# Mutating a nanobody against a Corynebacterium flavin reductase-like protein

A tryptophan on a β-strand, with a loop proline nearby, is the landmark of this site on the target, a flavin reductase-like domain-containing protein from Corynebacterium. All structures and binding outcomes here are computed predictions, and none comes from an experiment.

Target sequence: MTMREEVTSAQLRSAAGMFPSGVTVVTTRANGVDYGMTISAFASLSLEPAMVMVSIESTSHTLPHLAPGKPIAVSVLSDVQLEHAVQFARHVDDRFAGVPIRREGPADVPVLEQAAAYFVGTVADWAQGGDHTIVTILVEDCGVDVTREPLHYHQGRLS

Starting nanobody: QWQLVESGGGLVQAGGSLRLSCTASGFPFSINTMGWYRQTAGNEREWVAFINSSGTTFYADSVKGRFTISRDNAKNTVYLQMNSLKPEDTAVYYCAAVVIGKRRANQYWGQGTPVTVSS

This is the structural model for those sequences.
Amino acid sequence: MTMREEVTSAQLRSAAGMFPSGVTVVTTRANGVDYGMTISAFASLSLEPAMVMVSIESTSHTLPHLAPGKPIAVSVLSDVQLEHAVQFARHVDDRFAGVPIRREGPADVPVLEQAAAYFVGTVADWAQGGDHTIVTILVEDCGVDVTREPLHYHQGRLS
Amino acid sequence: QWQLVESGGGLVQAGGSLRLSCTASGFPFSINTMGWYRQTAGNEREWVAFINSSGTTFYADSVKGRFTISRDNAKNTVYLQMNSLKPEDTAVYYCAAVVIGKRRANQYWGQGTPVTVSS
């Protein structure tokens, strides 16, 4: 049997990109400091109990602040938040600069005000997924802004 | 009502080892993620290690390769084996559990066990 070639990152990215998705910003607050990062790897997980999940690079500087039991929010970005999607994906001094937020829960976790939808909860668990960590979230509050259209991510393009 | 009780802390010289234990009562231990945090004066608790119900382990970068978390579901006990201890490992160590309810996830803590590492 001839050893078949490995799937390349480019090949995987090309195929995965054919699946349209939204874009989220995952946030938390620890030691008086806000943390956040752009994540497109978001999915609903469970209805009872209410759960969602995100997949985060295991080397992310935000991940240590999302340990099980920590507060977390997920903002589903709207079509007026393309610049926020880029800002939370970059290494900059202050990812929250100029970004309207409100505070939620007893831990004052930031939620992006212009979002099309939001989830607020507590990290339930971590699971290993190769070079990523799957973070599962018990949803304690969520909502939609029916006046907002979601930002789309498809084939590497935001719209 | 359920409880977490830590033991095994103490004074140890740098390079030494300690094994912490945490025994849980009053809840279904085997399905909960268990972990250890530590706290120094004037600081918030920082996570050290977690072990989920399937036995997958996670470690903070500062302790990888030196600390090992394990669980014994028959004894409702989680352990932290601490090797190659350094003075910066000095802290109060807390056992933690995350309990997933229908509407809330709550984090529960033990009373803490102090660890002092002398140079």

Residues are numbered sequentially along each chain, not by an antibody scheme. Every mutation is in the binder, whose variable loops are CDR1, CDR2 and CDR3. Each mutant is made from and compared with the parent, the best design so far.

1. Q: What does A105K in CDR3 do? A: It is computed to be unfavorable. The alanine rests against target T122 and L138, whereas the lysine only grazes target E140, and contacts shift elsewhere in the interface. A long, charged side chain seems ill suited to this largely nonpolar patch.

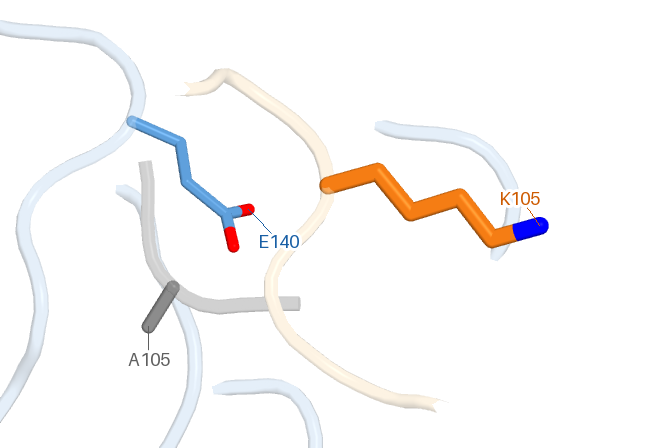
A105K near target E140, with the old binder laid onto the new pose, the old side chain gray, the new one orange and target residues blue. Dashes in these pictures mark polar contacts in a single prediction; only those that persist from model to model count as bonds in the text.

2. Q: How does F58L in CDR2 fare? A: This mutation is computed to be unfavorable. Phenylalanine covers target W126 and A127, but leucine keeps only W126, and binder W47 and Q107 lose their hydrogen bonds to the target backbone. The flat ring probably fits this strand better than a branched chain does.

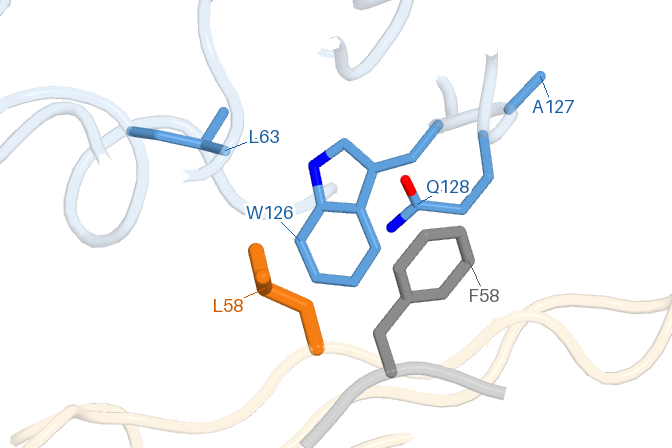
F58L with target L63, W126, A127 and Q128.

3. Q: What follows from N52M in CDR2? A: The result is computed to be strongly unfavorable. Asparagine hydrogen-bonds to the backbone of target W126, while methionine, which has no amide, merely brushes target D125 and W126. The lost bond is the likely cost.

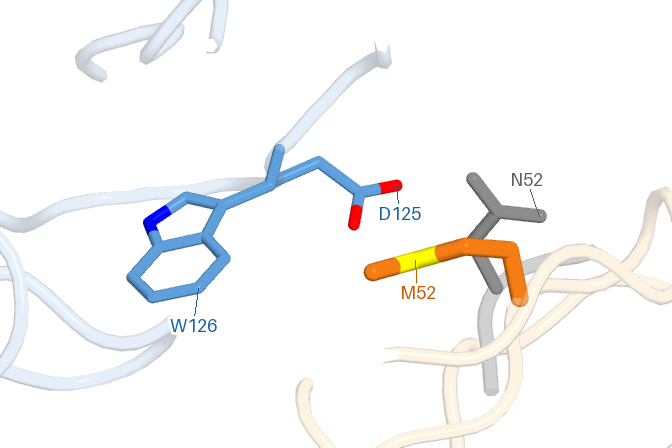
N52M beside target D125 and W126.

4. Q: What about N52L+I100A, in CDR2 and CDR3? A: The pair is computed to be strongly unfavorable. It removes the amide that bonds to target W126 and shortens a side chain lying against target A124 and L138. The mutant cannot be placed reliably on the target, so its contacts are unknown, as is each mutation's share of the loss.

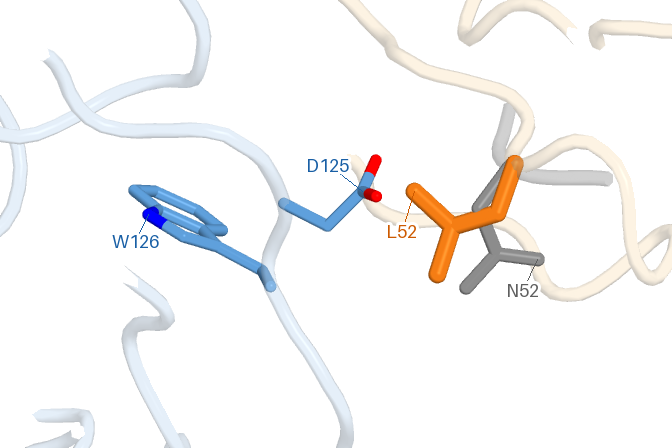
N52L with target D125 and W126.

5. Q: How does F58V+R103N, in CDR2 and CDR3, compare with the parent? A: It is computed to be unfavorable by a wide margin. In the parent, F58 lies on target W126 and A127, while R103 only skims target L138 and E140. Losing the ring is a plausible cause, but neither mutation is isolated and the mutant's modelled placement is too uncertain to interpret.

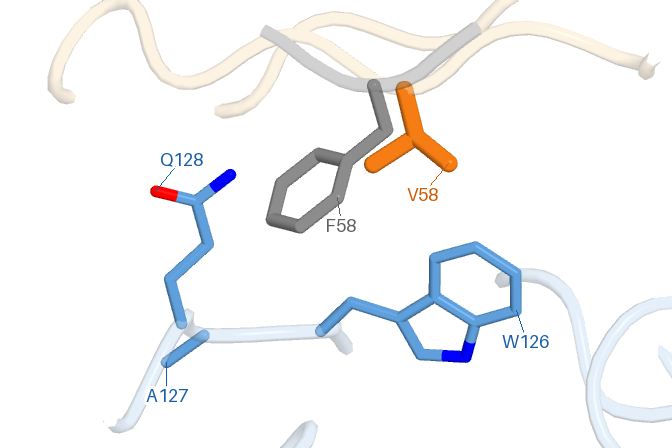
F58V with target W126, A127 and Q128.

6. Q: What is the effect of Q107L in CDR3? A: It is computed to be roughly neutral, and the parent stays. Leucine remains against target G69 but cannot make glutamine's hydrogen bond to the backbone of target P68. That bond may be worth little, or nonpolar contact may compensate.

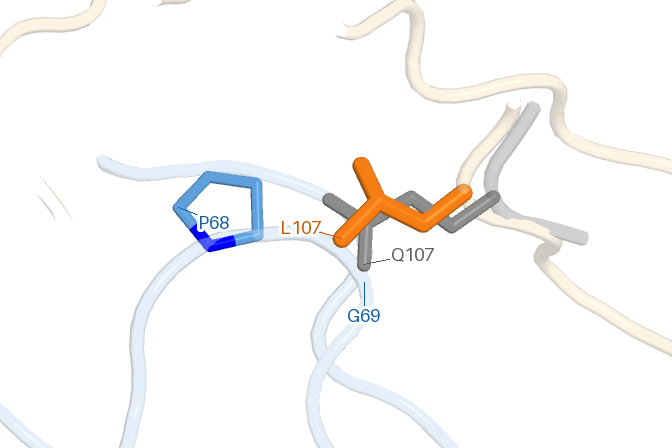
Q107L beside target P68 and G69.

7. Q: What happens with T56A+F58M, both in CDR2? A: Together they are computed to be unfavorable. Alanine gives up threonine's faint contact with target Q128, and methionine holds target W126 but not A127. The resemblance to F58L suggests that the missing ring matters, although T56A may contribute.

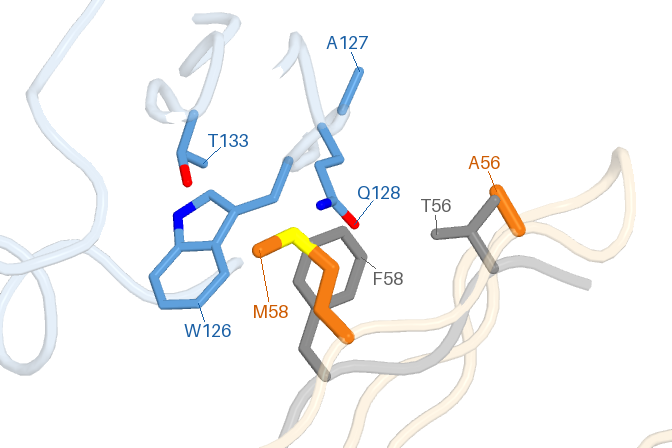
T56A+F58M with target W126, A127, Q128 and T133.

8. Q: How does A105V in CDR3 fare? A: It is computed to be favorable, and this mutant becomes the parent. Valine keeps alanine's contacts with target T122 and L138 and also reaches target A124. Its extra methyl groups appear to fill space over the strands without lysine's length or charge.

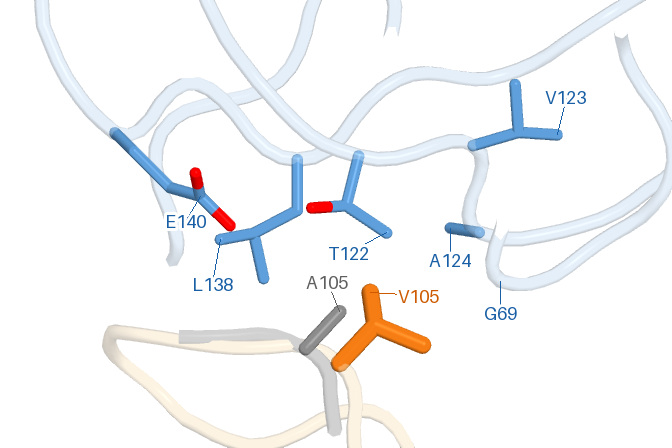
A105V among target G69, T122, V123, A124, L138 and E140.

9. Q: What does R103L+V105K in CDR3 do? A: The combination is computed to be strongly unfavorable. Neither new side chain stays in touch with the target, so valine's fit against target T122, A124 and L138 is gone, along with arginine's marginal contacts. Binder I100 also shifts from target A124 to P49 and L138. Given A105K, lysine is the likelier cause, though R103L is never tested alone.

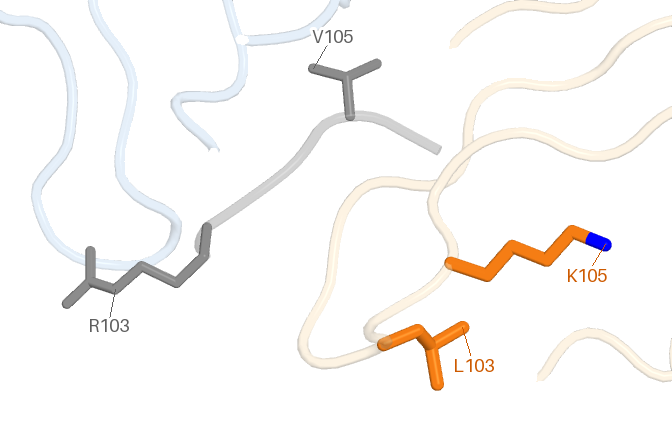
R103L+V105K, with the old binder laid onto the new pose and no target residue near enough to draw.

10. Q: What comes of N32A+I100L, in CDR1 and CDR3? A: This pair is computed to be favorable, and both mutations carry forward. Where the parent's isoleucine meets target A124, leucine settles against target M51 and L138. Binder position 32 has no lasting contact before or after, though its neighbor T33 gains one with target P68. Leucine's different branching may suit the hydrophobic patch, but the credit belongs to the pair.

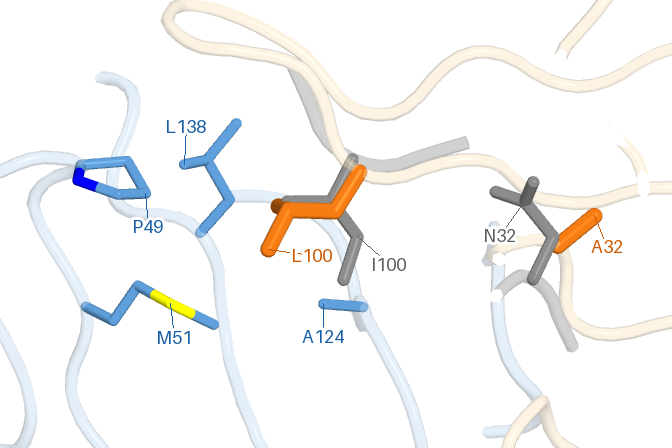
N32A+I100L with target P49, M51, A124 and L138.

11. Q: And L100W in CDR3? A: Tryptophan here is computed to be unfavorable. It keeps target M51 but trades L138 for A124, while binder F58 picks up target Q128. The broad, rigid ring presumably fits between target M51 and L138 less well than leucine.

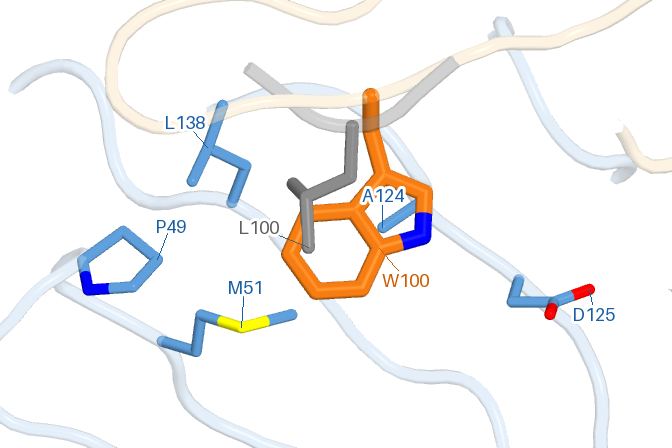
L100W among target P49, M51, A124, D125 and L138.

12. Q: How does K102R in CDR3 compare? A: The swap is computed to be about neutral and is not kept. Lysine lightly touches target E48, P49 and L138, whereas arginine forms a salt bridge with E48. The cost of drawing the charges away from water may offset their attraction.

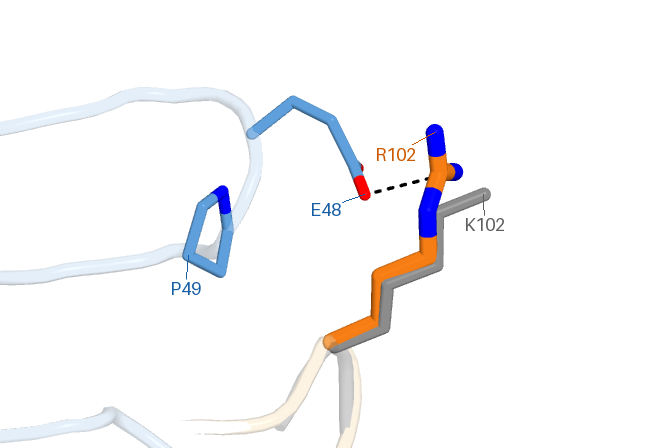
K102R near target E48 and P49.

13. Q: What is the effect of T33L+F50Y, in CDR1 and CDR2? A: It is computed to be strongly unfavorable. Leucine lies against target P68 and D125 but lacks threonine's hydrogen bond to D125. Tyrosine keeps the ring's contacts with target P68 and W126 and makes its own hydrogen bond to D125. With further contacts gained elsewhere, these changes do not explain the large loss.

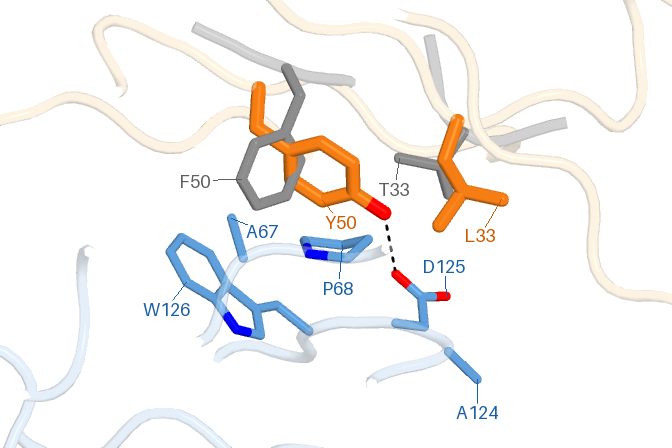
T33L+F50Y with target A67, P68, A124, D125 and W126.

14. Q: What does T33V in CDR1 do? A: Valine is computed to be favorable and joins the parent. A methyl replaces the hydroxyl, so the hydrogen bond to target D125 gives way to close packing, while contact with target P68 persists. Binder N52 also comes to rest against target D125. The hydroxyl's bond perhaps does not repay the cost of shedding its water.

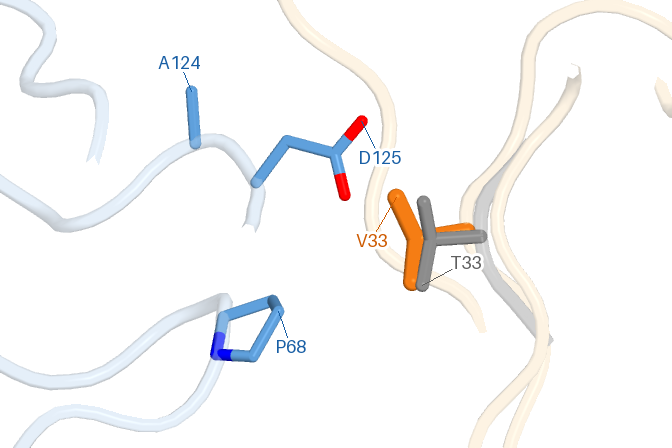
T33V beside target P68, A124 and D125.

15. Q: How does F50G+F58L in CDR2 fare? A: The double mutation is computed to be unfavorable. Glycine loses target P68 and scarcely reaches W126, and leucine meets target L63 and W126 but leaves A127. Binder N52 and D61 gain hydrogen bonds to target D125 and H61 respectively, while binder W47 loses its bond to the backbone of target P64. The new bonds apparently cannot make up for the lost rings.

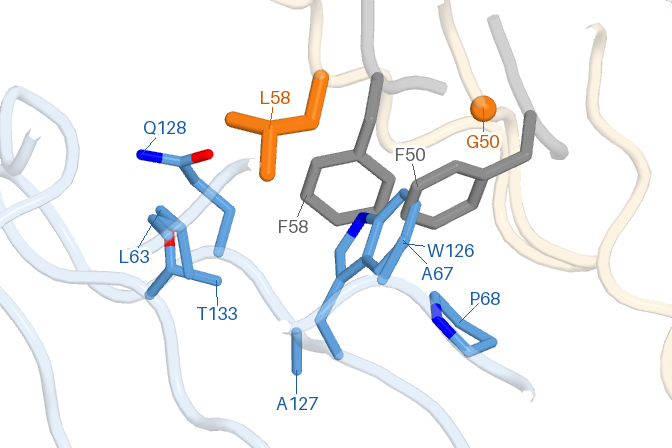
F50G+F58L with target L63, A67, P68, W126, A127, Q128 and T133.

The best design overall is mutant 14, which carries N32A+T33V+I100L+A105V and is computed to be far more favorable than the starting nanobody.

Final nanobody: QWQLVESGGGLVQAGGSLRLSCTASGFPFSIAVMGWYRQTAGNEREWVAFINSSGTTFYADSVKGRFTISRDNAKNTVYLQMNSLKPEDTAVYYCAAVVLGKRRVNQYWGQGTPVTVSS

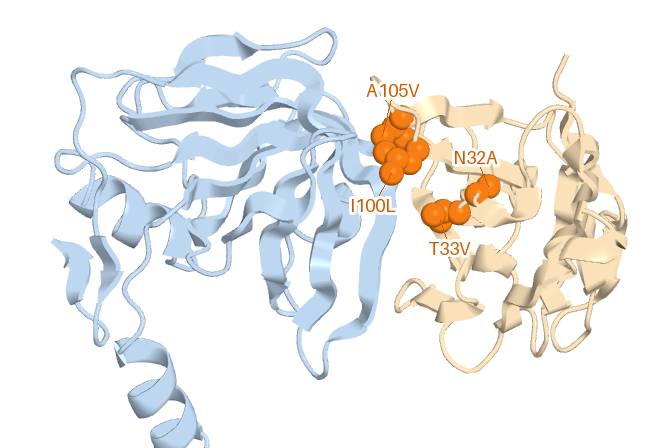
The whole final complex, with the target pale blue, the binder pale orange and the side chains that differ from the start as orange spheres.

The predictions favor a binder that surrounds target A67, P68, W126 and A127 with aromatic rings, supplied by W47, F50 and F58, and keeps N52 to hydrogen-bond with the backbone of target W126. They also favor modest aliphatic side chains: valine at 33 against target P68 and D125, valine at 105 over target T122, A124 and L138, and leucine at 100 (introduced together with A32) against target P49, M51 and L138. Binder E44 and V98 contact target loops, but like W47 they are never varied.

The changes to avoid, by the same predictions, are lysine at binder position 105, tryptophan at 100, methionine at 52, a nonaromatic side chain at 58, and the T33L+F50Y pair. An added salt bridge to target E48 brings no clear computed gain. Apart from the backbone bond made by binder N52, this site appears to reward a close nonpolar fit more than extra polar links.